# Fitting a minibinder to a helix-turn-helix surface

A polar protein surface is hard to grip. Its side chains are already well served by water, so a binder must replace the hydrogen bonds it displaces while finding some nonpolar area to bury. The site considered here, on a helix-turn-helix domain-containing protein from Clostridium, posed that problem with a mix of serines, asparagines, basic residues and a few hydrophobic and aromatic side chains.

Target sequence: MSRKSKVSTEIKVQAVEDYLRGIKSLSEISNELNIYKSAISAWVRKYKTFGKEGLLNKGYNISYSAQLKTQ

Starting minibinder, 77 residues: SLLDRQDAELDALAAEFRDRLKAAGLSKKDVRENLRNIKNFIGDMAAEYGVPSEKGFRKMLRKIRAFGDRVIAEAAQ

Folding the sequences together gives this model.
Amino acid sequence: MSRKSKVSTEIKVQAVEDYLRGIKSLSEISNELNIYKSAISAWVRKYKTFGKEGLLNKGYNISYSAQLKTQ
Amino acid sequence: SLLDRQDAELDALAAEFRDRLKAAGLSKKDVRENLRNIKNFIGDMAAEYGVPSEKGFRKMLRKIRAFGDRVIAEAAQ
Repeated sequence: MSRKSKVSTEIKVQAVEDYLRGIKSLSEISNELNIYKSAISAWVRKYKTFGKEGLLNKGYNISYSAQLKTQ
Repeated sequence: SLLDRQDAELDALAAEFRDRLKAAGLSKKDVRENLRNIKNFIGDMAAEYGVPSEKGFRKMLRKIRAFGDRVIAEAAQ
């Protein structure tokens, strides 16, 4: 059995781009991925701010990311 | 569904924090900025948890409440 893993960066990018192009709604993506809509909204914000690199599965430095977004 | 209910709970929690920030007497700008930080934290927490579960969601909510409470306490100084 493979380990439980996070959503891959490639899947996040596809989801965000489908949303921004108007192909899928947040609800559609949420149901397809079984992921909270607020998580997908955060992906959209990070993508708009940092591009694909904002969606990398790096270390968990959450407070730092929020502060950078507000500058 | 479980996902839909938990998404609604996250929305309600964000609204609670907005009301508490307003009640603390912050300007409209400061409410907006602090609420944005809280919503970003909610999204980051939601993104870190995998398949929705009741136990995982309750743990996530405790972390979100702790963060939001700290944001409000610091903003109200």

All structures were modeled, and the effects on binding are estimates that no experiment has tested.

At the start, binder residues L3, Q6, L10, A46, P52, F57 and M60 gathered around Y36, a tyrosine in a loop of the target. Binder D7 reached the backbone of target K37, while N40, D44 and E48 made polar contacts with target R45, K46 and K6, respectively. Each candidate below carried substitutions in the binder and was compared with its parent, the best design up to that point.

## Candidate 1: L10M and A46F

With L10M in the first helix and A46F in the second, computed binding went down. Methionine still touched target Y36, as leucine had. Phenylalanine kept the contact with Y36 but lost alanine's contact with target A39, and the binder moved, gaining a backbone hydrogen bond to target W43 while its M60 left the tyrosine. The ring may have been too large for the space, although the pairing prevented blaming either substitution alone. The starting design remained the parent.

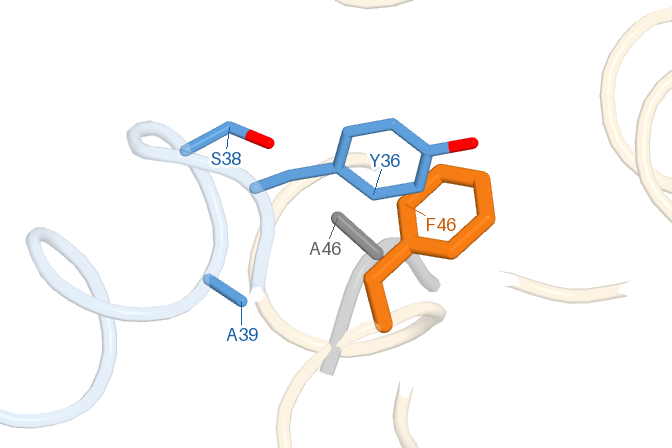
A46F beside target Y36, S38 and A39, with the old side chain gray, the new one orange and target residues blue, as in all the close-ups. The close-ups each come from a single predicted structure, whose polar contacts are dashed; the text goes by what most predictions agree on, which may be fewer bonds.

## Candidate 2: L3F

L3F, near the beginning of the first helix, lowered computed binding. Leucine had rested against target S30, N34 and Y36; phenylalanine exchanged S30 for I35 as the binder repositioned. Both side chains are hydrophobic, so shape was the likelier issue: a flat, rigid ring may have followed this surface less well than a branched aliphatic group. It was not retained.

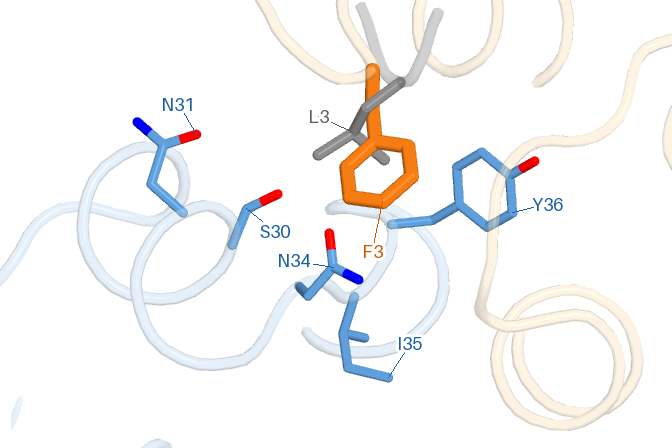
L3F with target S30, N31, N34, I35 and Y36.

## Candidate 3: R36K

Computed binding stayed about level with R36K, in the binder's second helix. Neither arginine nor lysine made a lasting contact with the target, and the positive charge was preserved. Binder L3 lost touch with target S30, apparently at little cost. The parent was kept.

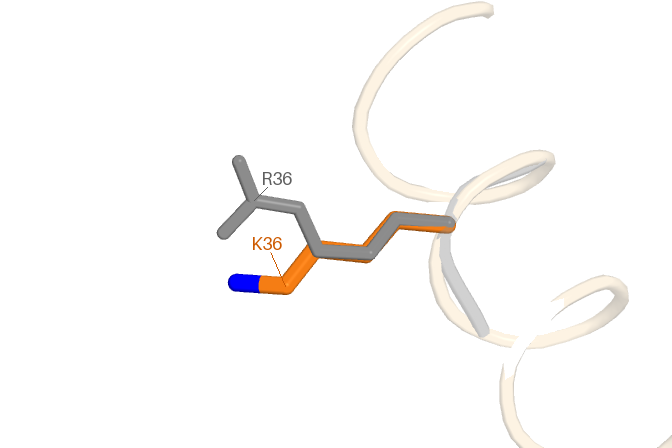
R36K, with the old binder superimposed on the new pose and no target residue near enough to draw.

## Candidate 4: A47W

The second-helix substitution A47W sent computed binding down. Alanine had sat against target A39, whereas tryptophan reached target V7, K12, I35 and W43, and the binder settled differently. A wider reach did not make a better interface. Making room for the indole probably disturbed a close fit between the helices, and alanine stayed.

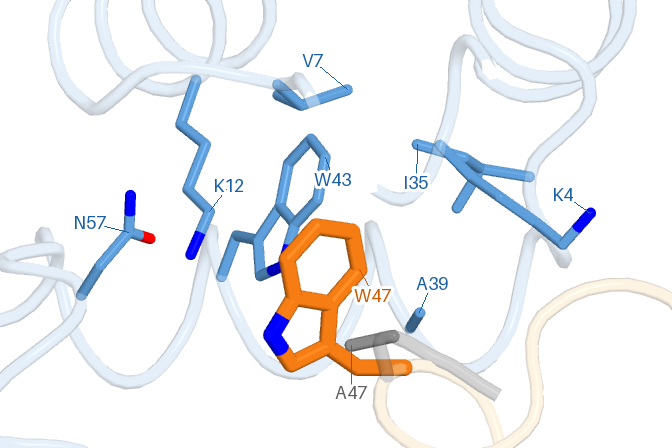
A47W among target K4, V7, K12, I35, A39, W43 and N57.

## Candidate 5: D7Q

With D7Q in the first helix, computed binding went up. Aspartate had touched target Y36 and K37 and hydrogen-bonded to the K37 backbone. Glutamine gave up Y36, kept the K37 interactions and added hydrogen bonds to both the backbone and side chain of target S38. The binder adjusted, with its L3 moving from target S30 to I35.

Glutamine is a carbon longer than aspartate, and its amide both donates and accepts hydrogen bonds. That reach and versatility plausibly suited the exposed polar groups at the start of this target helix. This candidate became the parent.

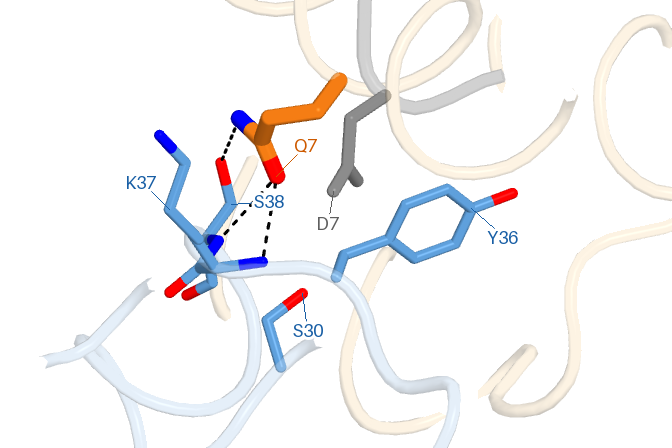
D7Q with target S30, Y36, K37 and S38.

## Candidate 6: L3K

Computed binding fell when L3K was introduced. Lysine preserved leucine's contacts with target N34, I35 and Y36 and added hydrogen bonds to S30 and N31. However, the binder shifted, and its N40 backbone hydrogen bond and D44 salt bridge to target R45 were lost, although the backbone of binder K39 picked up that arginine. Exposed hydrogen bonds compete with water and may have been too little compensation for the rearrangement. Leucine was kept.

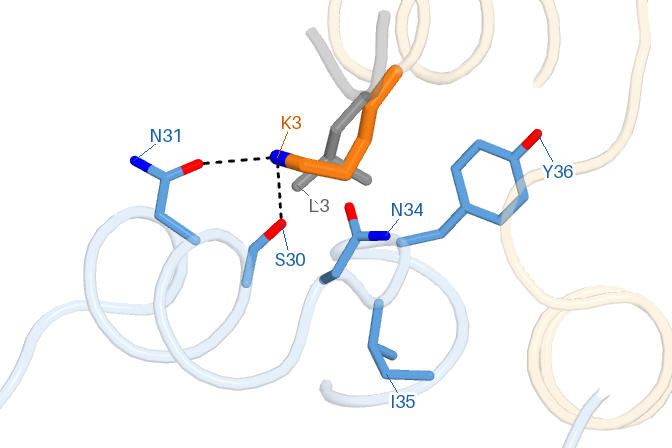
L3K beside target S30, N31, N34, I35 and Y36.

## Candidate 7: N40R

N40R, in the second helix, raised computed binding. Asparagine had touched target R45 and hydrogen-bonded to it, including through the backbone. Arginine lost those bonds and lay against R45, bringing like charges together.

The contacts did not readily explain the gain. Arginines can stack their flat guanidinium groups, especially with an acidic residue such as binder D44 nearby, but that was only a possible reason. N40R joined D7Q in the parent.

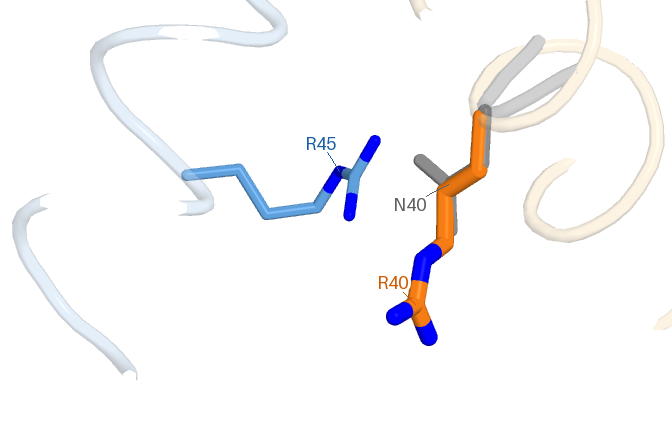
N40R next to target R45.

## Candidate 8: A46L

A46L drove computed binding sharply down. In the parent, this second-helix alanine nestled against target Y36, S38 and A39. Leucine retained Y36 and A39 but lost S38, and binder L10 came away from the tyrosine. The space appeared to suit a methyl group, with anything larger crowding its neighbors. That reading also fitted the earlier candidate containing A46F. The substitution was dropped.

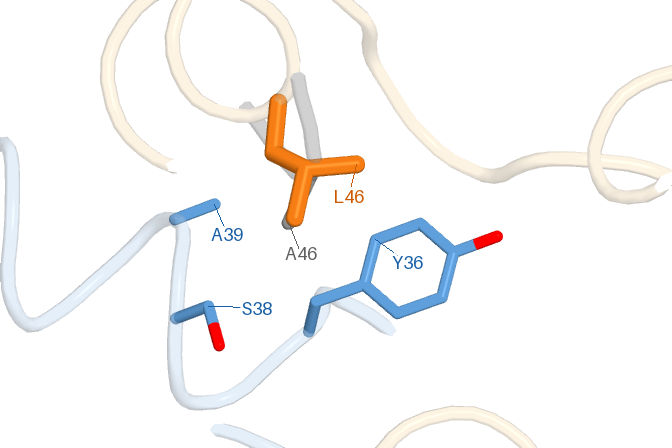
A46L with target Y36, S38 and A39.

## Candidate 9: R40Q

Under R40Q, computed binding declined. Glutamine only grazed target R45, where arginine had made firm contact. The binder also moved, and its D44 lost the salt bridge to R45. Removing the like-charge pairing therefore brought no benefit, perhaps because the longer side chain had offered more surface to lie against. Arginine stayed in the parent.

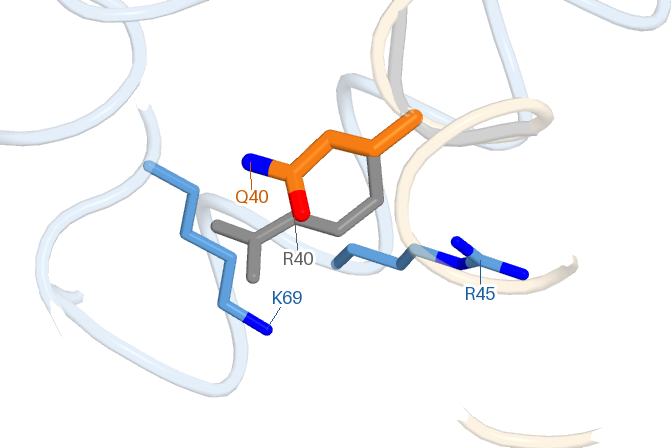
R40Q near target R45 and K69, with the old binder superimposed on the new pose.

## Candidate 10: L10H

Computed binding dropped steeply with L10H. This first-helix leucine had formed part of the nonpolar lining around target Y36. The histidine variant could not be placed reliably on the target, so its contacts were unknown. A polar imidazole is costly to bury without hydrogen-bond partners, which may have made it a poor replacement. The parent was unchanged.

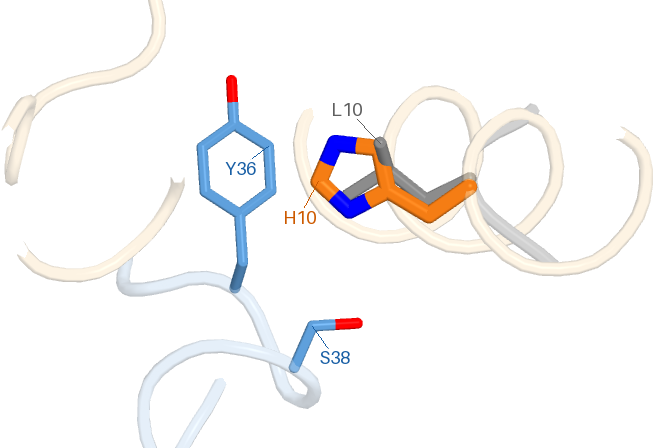
L10H near target Y36 and S38, with the variant superimposed on the parent's pose.

## Candidate 11: L3F

L3F, now in a parent carrying Q7 and R40, took computed binding down by a large margin. Phenylalanine touched the same target residues as leucine: N34, I35 and Y36. The losses lay elsewhere, as binder Q7 gave up its hydrogen bonds to target S38 and binder P52 left target N34. The ring may have cost more this time because it disturbed bonds that the starting design never had. It was again discarded.

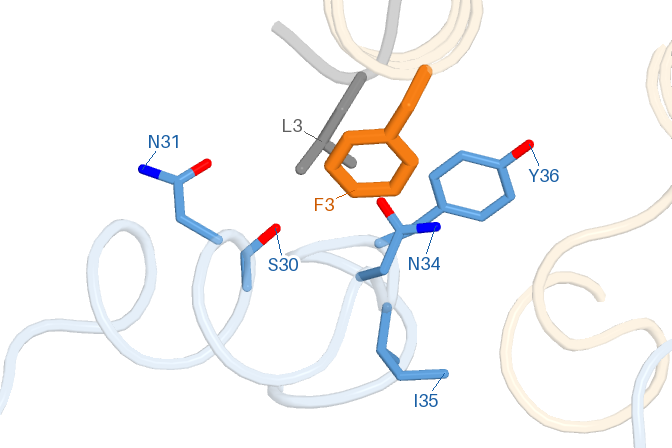
L3F in the later parent, with target S30, N31, N34, I35 and Y36.

## Candidate 12: L3S

A large fall in computed binding followed L3S. No dependable bound arrangement emerged, and small, polar serine presumably could not cover target N34, I35 and Y36 as leucine had. Together with the phenylalanine and lysine results, this suggested that the position needed both nonpolar bulk and a particular shape. L3 was retained.

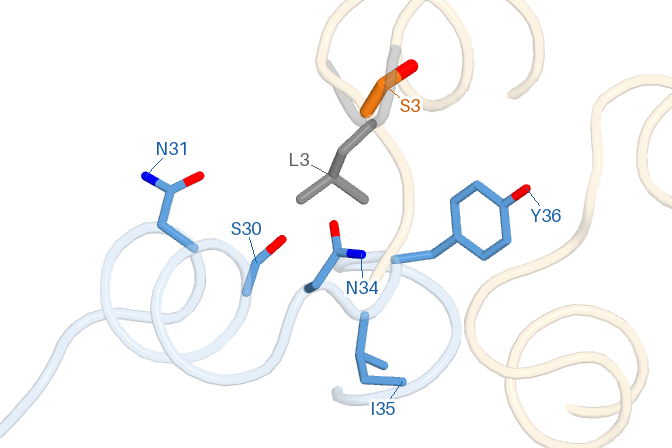
L3S superimposed on the parent's pose, near target S30, N31, N34, I35 and Y36.

## Candidate 13: Q7D and N34L

Combining Q7D with N34L, in the binder's second helix, cut computed binding heavily. Aspartate resumed its original contacts with target Y36 and K37 but lacked glutamine's hydrogen bonds to S38, and binder L3 lost target I35. Binder N34 had made no persistent contact, and its leucine replacement merely brushed target L68. The decline agreed with the earlier benefit of D7Q, though N34L could have contributed. Neither substitution was carried forward.

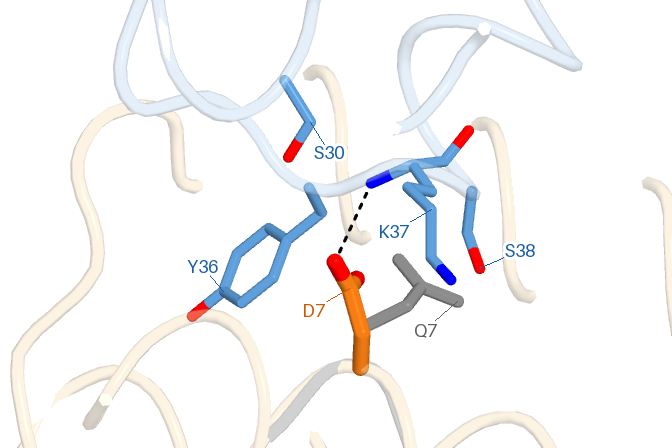
Q7D with target S30, Y36, K37 and S38, the old binder superimposed on the new pose.

## Candidate 14: L10I and R40Q

Computed binding went down for L10I together with R40Q. Isoleucine maintained leucine's contact with target Y36, and this time glutamine hydrogen-bonded to target R45. Yet binder D44 again lost its salt bridge to R45, while binder A47 and P52 separated from target A39 and N34, respectively. Since R40Q had been unfavorable alone, the result said little about isoleucine. The parent kept L10 and R40.

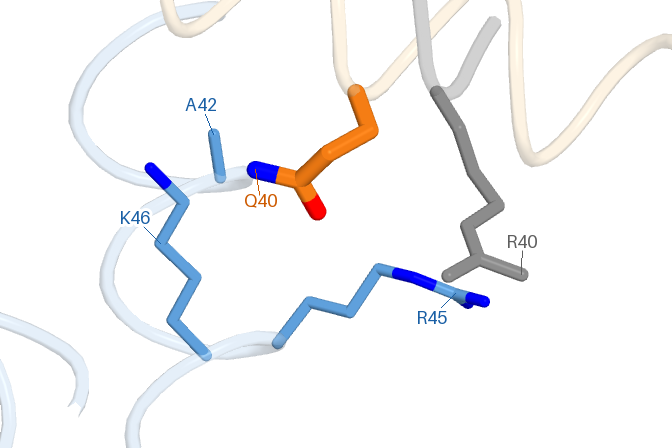
R40Q with target A42, R45 and K46.

## Candidate 15: G43D and V51I

The pair G43D, in the second helix, and V51I, in the following loop, moved computed binding up. Glycine had made only glancing contact with target S38, A39 and A42; aspartate fitted against S38 and A42. Isoleucine, like valine, only skimmed target N34 and I35, now brushing S5 as well. Binder D44 lost its salt bridge to target K46.

Aspartate may have filled a gap while placing negative charge near a basic surface, and replacing glycine can steady a helix. Neither substitution was tried alone, however, so the credit belonged to the pair. Both entered the parent.

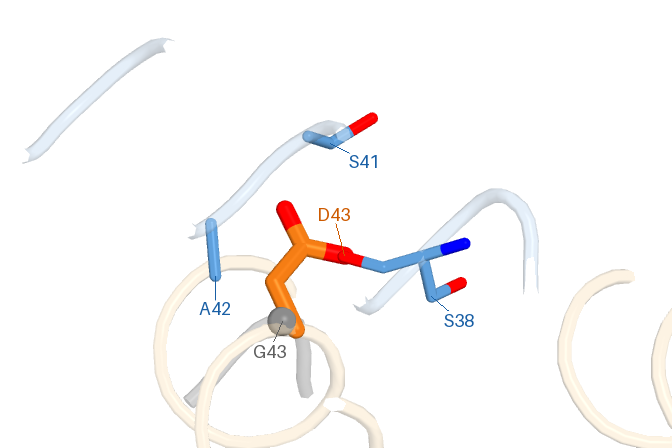
G43D beside target S38, S41 and A42.

## Candidate 16: D43I

D43I brought computed binding far down. Aspartate's contacts with target S38 and A42 gave way to a model too uncertain to interpret. Isoleucine branches close to the backbone and has no polar group, so it may have fitted poorly in a tight, partly polar space that had accepted both glycine and aspartate. D43 was kept.

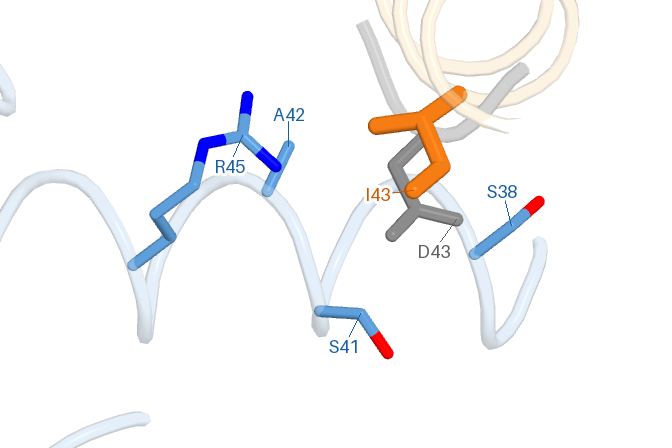
D43I near target S38, S41, A42 and R45, with the variant superimposed on the parent's pose.

## Candidate 17: Q7Y

With Q7Y, computed binding fell substantially. Glutamine had hydrogen-bonded to target K37 and S38, whereas the tyrosine variant had no trustworthy position on the target. Tyrosine can form hydrogen bonds too, but its hydroxyl sits at the end of a bulky ring and probably could not reproduce the amide's geometry. The parent stood.

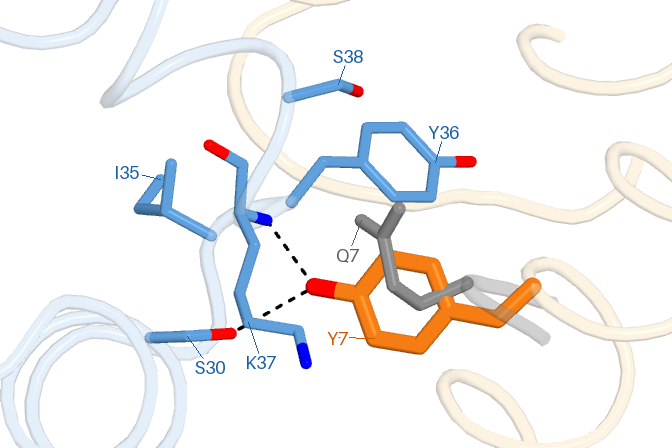
Q7Y superimposed on the parent's pose, near target S30, I35, Y36, K37 and S38.

## The resulting design

Candidate 15 was the best overall, carrying D7Q, N40R, G43D and V51I. Its computed binding was far above that of the starting design, and its interface was predicted with confidence.

Final sequence: SLLDRQQAELDALAAEFRDRLKAAGLSKKDVRENLRNIKRFIDDMAAEYGIPSEKGFRKMLRKIRAFGDRVIAEAAQ

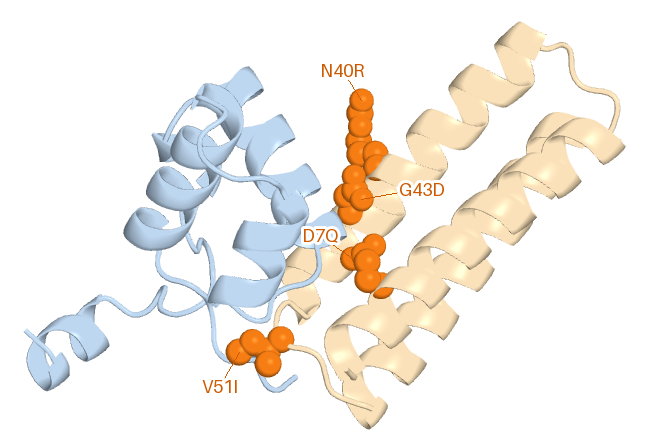
The whole final complex, with the target pale blue, the binder pale orange and side chains that differ from the start as orange spheres.

## What this target wants from a binder

The predictions favored a close, mostly nonpolar enclosure for target Y36. Binder L3 and L10 were the preferred residues among those tried at their positions. P52, F57 and M60 also lined the tyrosine and Q6 hydrogen-bonded to it, although these were never varied. Alanines at binder positions 46 and 47 appeared to let the second helix approach target A39 closely.

Around that center, the models preferred glutamine at binder position 7 for hydrogen bonding to target K37 and S38. They also favored arginine at position 40 against target R45, with binder D44 forming a salt bridge to the same residue. Aspartate at position 43, against target S38 and A42, was supported in combination with I51.

The predictions argued against extra bulk at binder positions 46 and 47, aromatic rings at 3 and 7, lysine or serine at 3, histidine at 10, glutamine at 40 and isoleucine at 43. New contacts deserved caution whenever they came at the expense of the existing fit around target Y36, S38 and R45.